User: The target is a tail assembly chaperone from Burkholderiaceae: MNSTVTIGGRTLPVPPASLKSIKRWLKAQQEYLDGSAEYLGELSEFIGATLTRERGGTPDLDRDWLDDVLDVTTIPVVLRAINTAGRIESGEGDQAQSTSTGTSSTPT

The starting antibody Fv, numbered sequentially along each chain, is: VH: EVQLLESGGGVVQPGGSLRLSCAASGFTFSDLAMNWVRQAPGRGLEWVSAINDLVDSTYYADSVKGRFTISRDNSKNTLYLQMNSLRAEDTAVYYCAKGPDKFDPLRPLHPLHYWGQGTLVTVSS VL: DIVMTQSPLSLPVTPGEPASISCRSSQSVEKLFLGTFLDWYLQKPGQSPQLLIYLASERASGVPDRFSGSGSGTDFTLKISRVEAEDVGVYYCMQGRSRLQTFGQGTRLEIK

Modelled complex:
Amino acid sequence: MNSTVTIGGRTLPVPPASLKSIKRWLKAQQEYLDGSAEYLGELSEFIGATLTRERGGTPDLDRDWLDDVLDVTTIPVVLRAINTAGRIESGEGDQAQSTSTGTSSTPT
Amino acid sequence: EVQLLESGGGVVQPGGSLRLSCAASGFTFSDLAMNWVRQAPGRGLEWVSAINDLVDSTYYADSVKGRFTISRDNSKNTLYLQMNSLRAEDTAVYYCAKGPDKFDPLRPLHPLHYWGQGTLVTVSS
Amino acid sequence: DIVMTQSPLSLPVTPGEPASISCRSSQSVEKLFLGTFLDWYLQKPGQSPQLLIYLASERASGVPDRFSGSGSGTDFTLKISRVEAEDVGVYYCMQGRSRLQTFGQGTRLEIK
Repeated sequence: MNSTVTIGGRTLPVPPASLKSIKRWLKAQQEYLDGSAEYLGELSEFIGATLTRERGGTPDLDRDWLDDVLDVTTIPVVLRAINTAGRIESGEGDQAQSTSTGTSSTPT
Repeated sequence: EVQLLESGGGVVQPGGSLRLSCAASGFTFSDLAMNWVRQAPGRGLEWVSAINDLVDSTYYADSVKGRFTISRDNSKNTLYLQMNSLRAEDTAVYYCAKGPDKFDPLRPLHPLHYWGQGTLVTVSS
Repeated sequence: DIVMTQSPLSLPVTPGEPASISCRSSQSVEKLFLGTFLDWYLQKPGQSPQLLIYLASERASGVPDRFSGSGSGTDFTLKISRVEAEDVGVYYCMQGRSRLQTFGQGTRLEIK
């Protein structure tokens, strides 16, 4: 079962964001002032790159259409769906932890 | 289960140096931001430093900038805080803290979900 | 730096009664489209801090539902609907909006 979002009268599948997109978006959040043209441009790129992913997305999605339907009401919904897509396998709710038990050397 | 264990605290004279370590287990260390937070005796919490490998960035509170250096060795799952030119006001319990287990593209540094037990640094002559 | 101001600094409470702690920031702790970067932590006597609330209102895993957070912009409140003896400790708000994270001064909750 995949995460989906309904925007602009269409229901789109929402894959998890790629590590590449996440890294780029994290740098943009640190670099640009909220609401600046640069901030909004990087936000649009993050959403567009994610929704057009070959795996689980819509690779031929019209990016101009997407920018037209993204607004103050739809952006939060899409971002929540992207975050949820990264967490679907943990639907039991009581996870959180890696199973790794790093016990190796500590510096002296 | 996530575990964070600080060590390296002790008593040191003003102007001295110490290196704190935080041994981490129970998660993929290299993908997550790590923090140092301190608490002077009888005082509140003060954030000290953070390191975020995903964007190759280190951050410091003004009170320690230029004197403290945060680093990590991902092959050893260990976070470090090198403290130089120590002052009496650096006396505190130092906590290592980590954000959520899973990378959150909306909030990669925040909140501080896991905390170690702390290690005491006393700067006194 | 974003300054976080808590009130009251000391809060004696009778067990079973409600408690309310205020936190005010010197500037907005909201990030456009990303949420409200306001956490609450509890430090019980002799223990490390523990996360209670994040994103102003989301309870961390394992936190009882008698704890609730609310607020927006610069004004935030932590409420405990019915204080229990195990709730004693110091409560801190913290902003994670900026790269230079900052804590409030703390509110000491005590049983009277």

Model: Every structure and effect on binding here is predicted by computation, not measured.

User: The first trial is H:D101G, with H: and L: marking the heavy and light chains and target residues left unprefixed. H:D101 has no lasting target contact. What happens?

Model: Predicted affinity holds level, so the starting design remains the parent. The glycine only grazes E92, and H:D104 loses its salt bridge to R87 as the binder shifts.

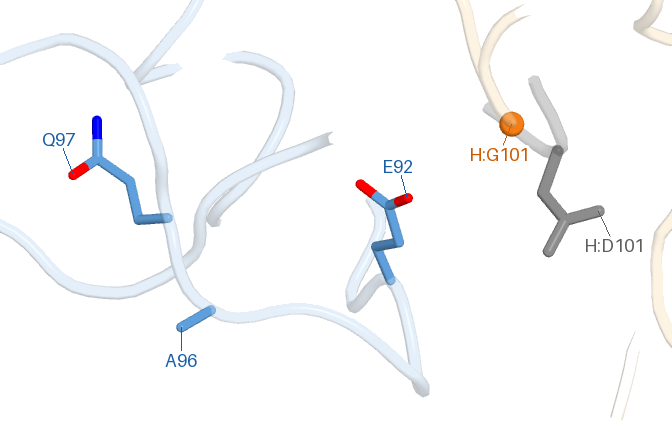
H:D101G near E92, A96 and Q97, with the old side chain gray, the new orange and target residues blue. Throughout, dashed lines are the polar contacts of just the one model drawn; only those that persist from model to model count as bonds in the text.

User: What about H:D101E + H:F103P + L:K31R? H:D101 is unengaged, H:F103 rests against I22 and L26, and L:K31 brushes Q29 and D34.

Model: Predicted affinity is about unchanged, and the parent stays. L:R31 forms a salt bridge with D34 and hydrogen-bonds to the Q29 backbone, but H:P103 gives up the hydrophobic packing and H:E101 finds no partner. Gains and losses may cancel.

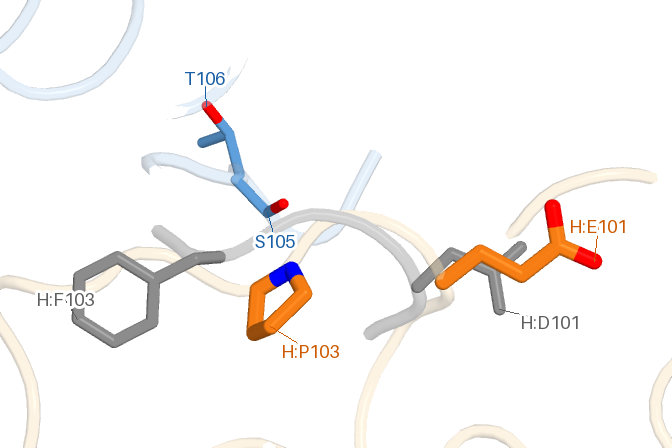
H:F103P + H:D101E, with S105 and T106.

User: And L:F33Q? The ring sits against L43, V72, I75 and P76.

Model: It is predicted to destabilize the complex severely and is dropped. The variant cannot be placed reliably, so its contacts are unknown. A polar amide probably cannot replace a ring on this hydrophobic patch.

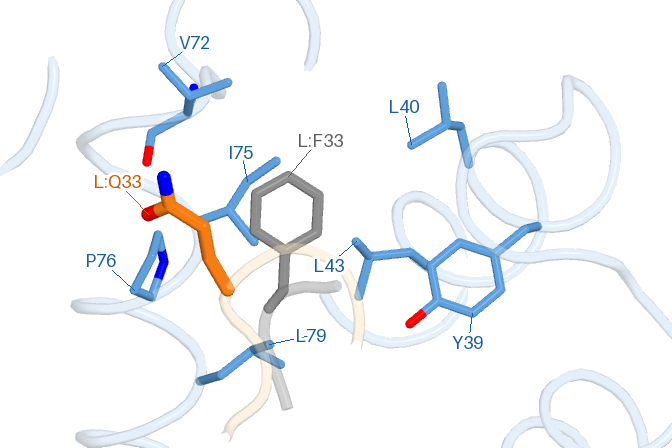
L:F33Q overlaid on the parent's pose, with L43, V72, I75 and P76.

User: Next is H:V55I + H:P108L + L:K31R. H:V55 contacts L26 and K27, H:P108 contacts L26, and L:K31 skims Q29 and D34.

Model: Predicted affinity rises, making this the parent. H:I55 keeps the same partners, H:L108 lies against Q30, and L:R31 again engages D34 and the Q29 backbone. Larger side chains may fit this helix and the following loop better, though no single mutation can take the credit.

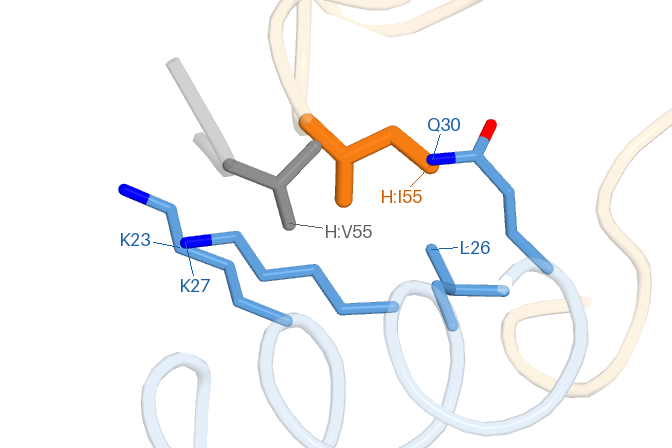
H:V55I beside K23, L26, K27 and Q30.

User: What does H:A33E do? This CDR-H1 alanine has no steady contact.

Model: It is predicted to stabilize the complex and is carried forward. The glutamate has no steady contact either, but the binder moves: the backbones of H:L106 and H:L108 gain hydrogen bonds to W25 and Q29, respectively, while H:S57 loses one to Q30. The benefit appears indirect.

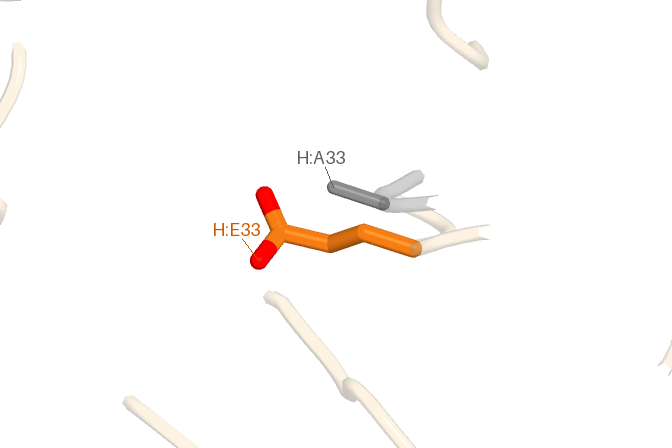
H:A33E, with no target residue close enough to draw.

User: How about H:S57G + H:Y59W + L:L32I? H:S57 grazes Q30, which H:Y59 packs against and hydrogen-bonds to. L:L32 holds D34 and Y39 through packing and backbone hydrogen bonds.

Model: Predicted affinity falls, so the parent stands. H:W59 preserves the Q30 contacts, H:G57 has none, and L:I32 keeps its hydrogen bonds but stops packing against Y39. That loss or glycine's flexibility could be responsible.

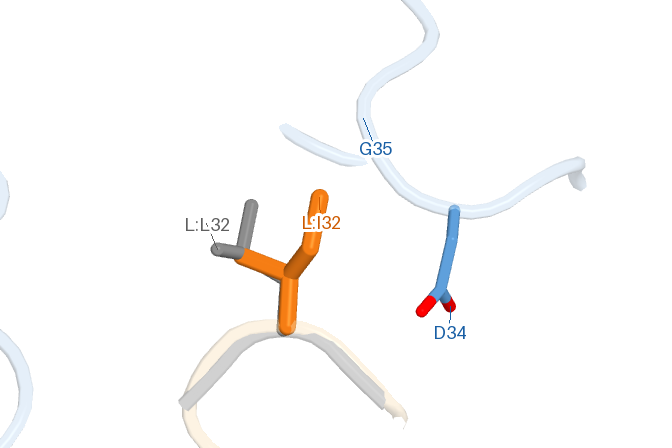
L:L32I near D34 and G35.

User: And H:Y59E + H:F103I + L:L34W? H:Y59 holds Q30, H:F103 leans on I22, and L:L34 meets W25 and Q29.

Model: Predicted affinity falls sharply, and the set is discarded. H:E59 scarcely reaches Q30 and H:I103 disengages, although L:W34 packs against W25 and L79 and hydrogen-bonds to Y39. Losing two aromatic contacts plausibly outweighs what the tryptophan adds.

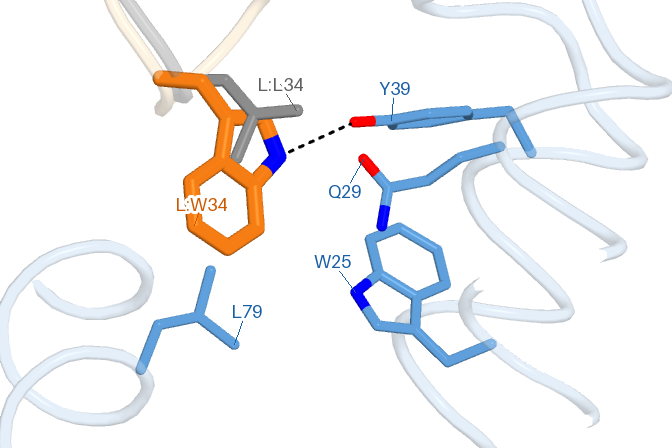
L:L34W among W25, Q29, Y39 and L79.

User: What of H:R107N? This CDR-H3 arginine only brushes L26 and Q29.

Model: The mutation is predicted to destabilize the complex and is not kept. Asparagine brushes the same residues, and the shifted binder even gains contacts elsewhere, so the contacts do not explain the result.

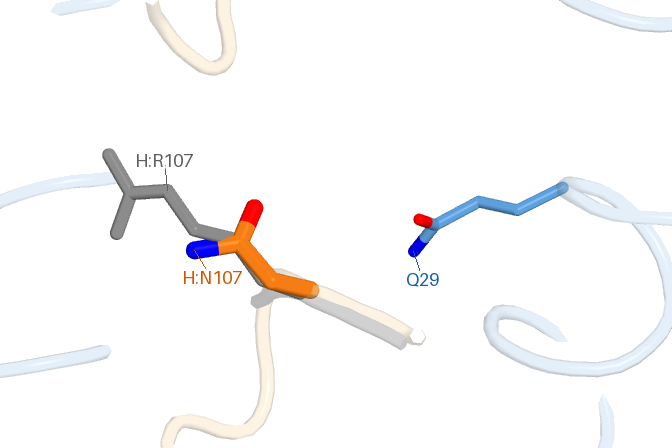
H:R107N beside Q29.

User: Then L:Q101L, at a CDR-L3 position without steady contact?

Model: Predicted affinity hardly moves, and the parent is retained. Leucine also finds no partner, which probably explains the indifference.

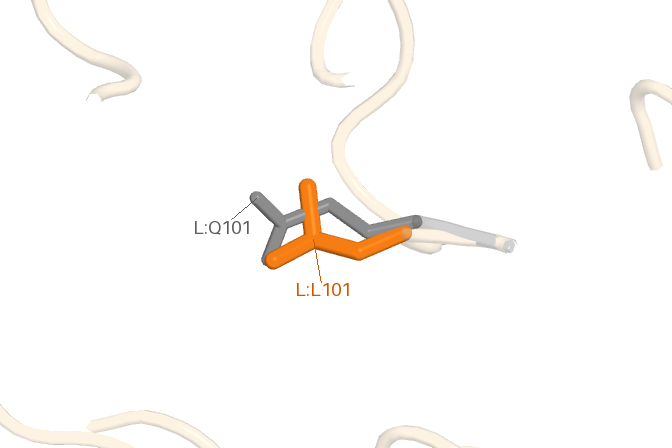
L:Q101L, with no target residue in drawing range.

User: Consider H:S57Q + H:L108F + L:L32R. H:S57 skims Q30, H:L108 contacts L26 and Q30 with a backbone hydrogen bond to Q29, and L:L32 holds D34 and Y39.

Model: Together they are predicted to destabilize the complex greatly, so none is kept. H:Q57 still only skims Q30. H:F108 packs against the helix but loses its Q29 hydrogen bond, and H:L106 loses its bond to W25. L:R32 retains its backbone bonds without the packing. Bulkier side chains may unseat both loops.

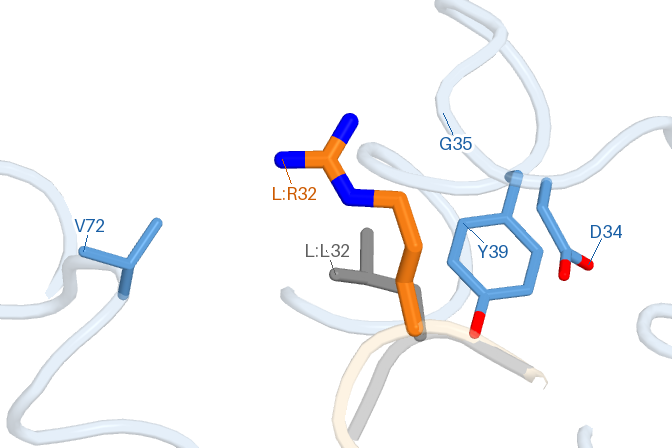
L:L32R with D34, G35, Y39 and V72.

User: What happens with H:L54V? This CDR-H2 leucine rests on K23.

Model: Predicted affinity falls, and leucine stays. Valine contacts L26 instead as the binder shifts, perhaps because it is too short to reach the aliphatic stem of K23.

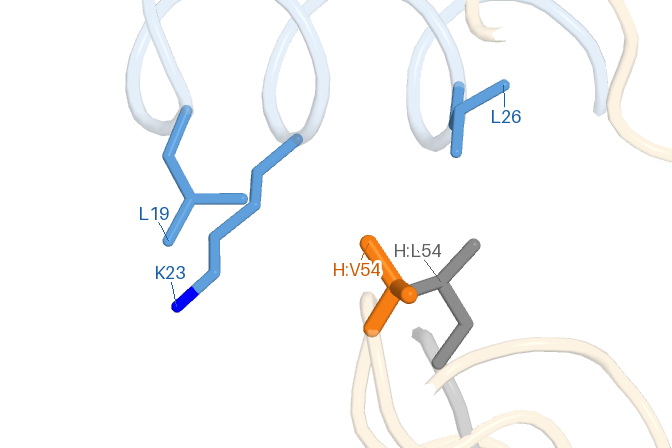
H:L54V near L19, K23 and L26.

User: And H:D101Y? The aspartate still has no steady partner.

Model: Predicted affinity rises, and this becomes the parent. Tyrosine hydrogen-bonds to R87 and lies against R87 and E89. In the adjusted pose, H:K98 and the H:P100 backbone hydrogen-bond to S90, and H:T28 to D94. A large ring with a polar tip seems to recruit this target loop, as glycine and glutamate do not on the starting design.

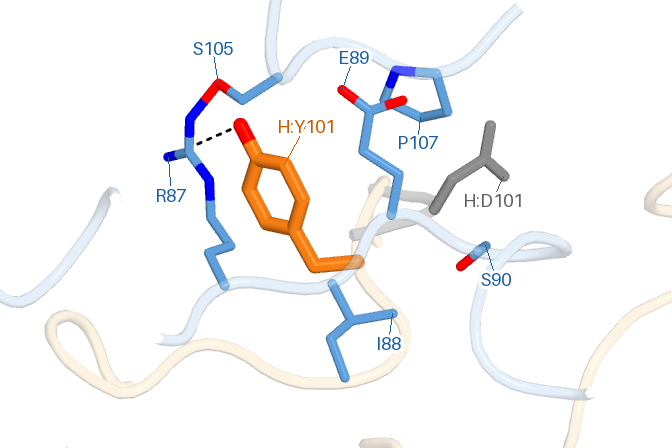
H:D101Y with R87, I88, E89 and S90.

User: How does H:F103Y + H:P105F + H:L108P fare? H:F103 now contacts L19, I22 and I88 and pairs backbones with I88. H:P105 meets I22, G86 and R87, and H:L108 holds L26, Q29 and Q30.

Model: Predicted affinity falls steeply, leaving the parent in place. H:F105 finds W25, F46, L79, I82 and N83, but H:Y103 merely grazes I88, and H:P108, lacking a backbone NH, loses the Q29 bond. Hydrogen bonds to R87 and S90 also disappear. The new packing apparently cannot repay these losses.

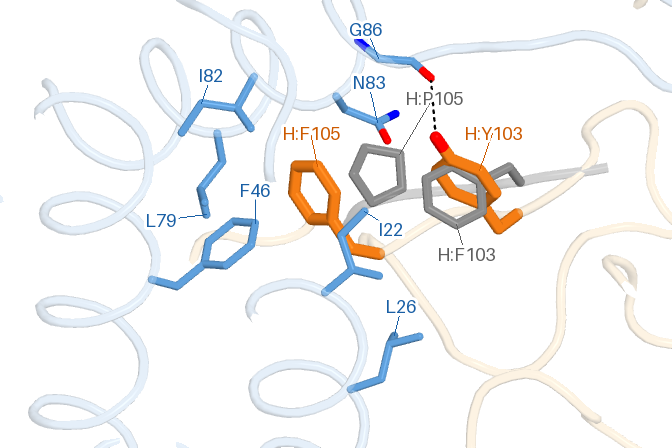
H:P105F + H:F103Y with I22, F46, L79, I82 and N83.

User: What about H:F103P alone, replacing the ring that meets L19, I22 and I88?

Model: It is predicted to destabilize the complex, so phenylalanine stays. Proline makes no lasting contact, and hydrogen bonds to S90 and D94 are lost elsewhere. It has neither the ring nor a backbone NH to offer I88. Its earlier neutral showing may reflect the accompanying mutations, or a parent that does not engage I88.

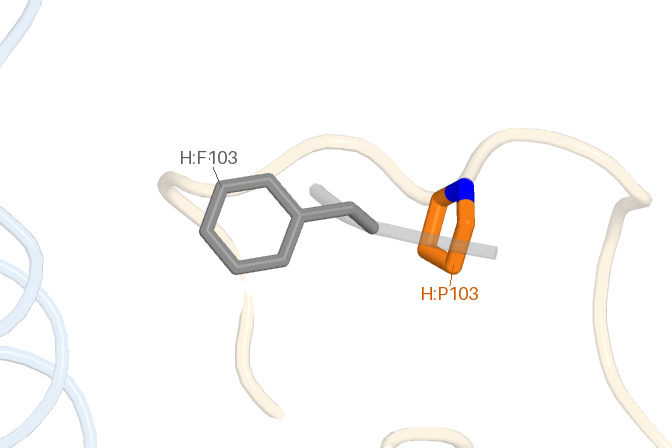
H:F103P, with no target residue near enough to show.

User: And L:E58D, at a CDR-L2 position with no lasting contact?

Model: Predicted affinity is essentially the same, and the parent is unchanged. Aspartate keeps the charge and also goes unpartnered, so the target probably senses little difference.

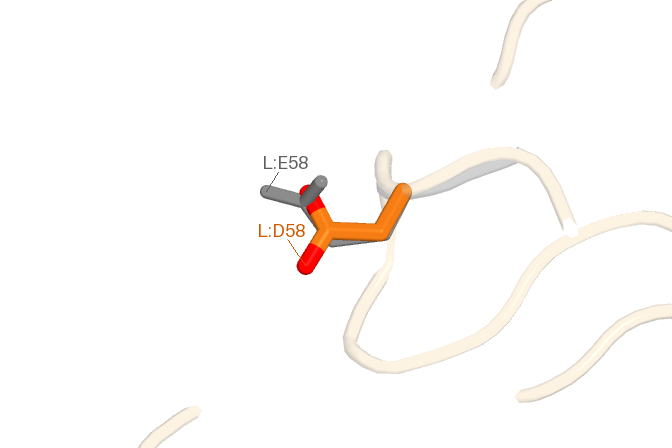
L:E58D, with no target residue within drawing distance.

User: Which design is best overall?

Model: The one carrying H:A33E + H:V55I + H:D101Y + H:P108L + L:K31R, with a confidently modelled interface and predicted affinity far above the start: VH: EVQLLESGGGVVQPGGSLRLSCAASGFTFSDLEMNWVRQAPGRGLEWVSAINDLIDSTYYADSVKGRFTISRDNSKNTLYLQMNSLRAEDTAVYYCAKGPYKFDPLRLLHPLHYWGQGTLVTVSS VL: DIVMTQSPLSLPVTPGEPASISCRSSQSVERLFLGTFLDWYLQKPGQSPQLLIYLASERASGVPDRFSGSGSGTDFTLKISRVEAEDVGVYYCMQGRSRLQTFGQGTRLEIK

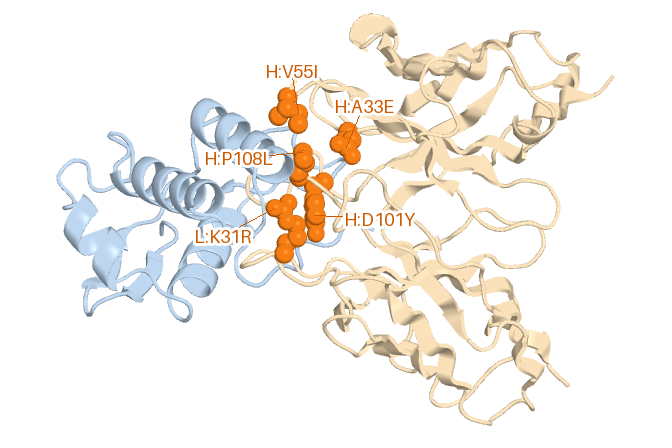
The final complex, with the target pale blue, the binder pale orange and mutated side chains as orange spheres.

User: What does this target want from a binder?

Model: The predictions favor aromatic anchors: L:F33 on the L43, V72, I75 and P76 patch, H:F103 against L19, I22 and I88, and H:Y101 along R87 and E89. They also prefer leucine to valine at H:54 beside K23, and favor H:E33 and H:R107 for less evident reasons.

Combined mutations give more tentative support to L:R31 pairing with D34, H:Y59 hydrogen-bonding to Q30, and aliphatic packing by H:I55, H:L108 and L:L32. The predictions argue against a polar replacement for L:F33, proline at H:103 once I88 is engaged, and added bulk that costs CDR-H3 its backbone hydrogen bonds to W25, Q29 or S90.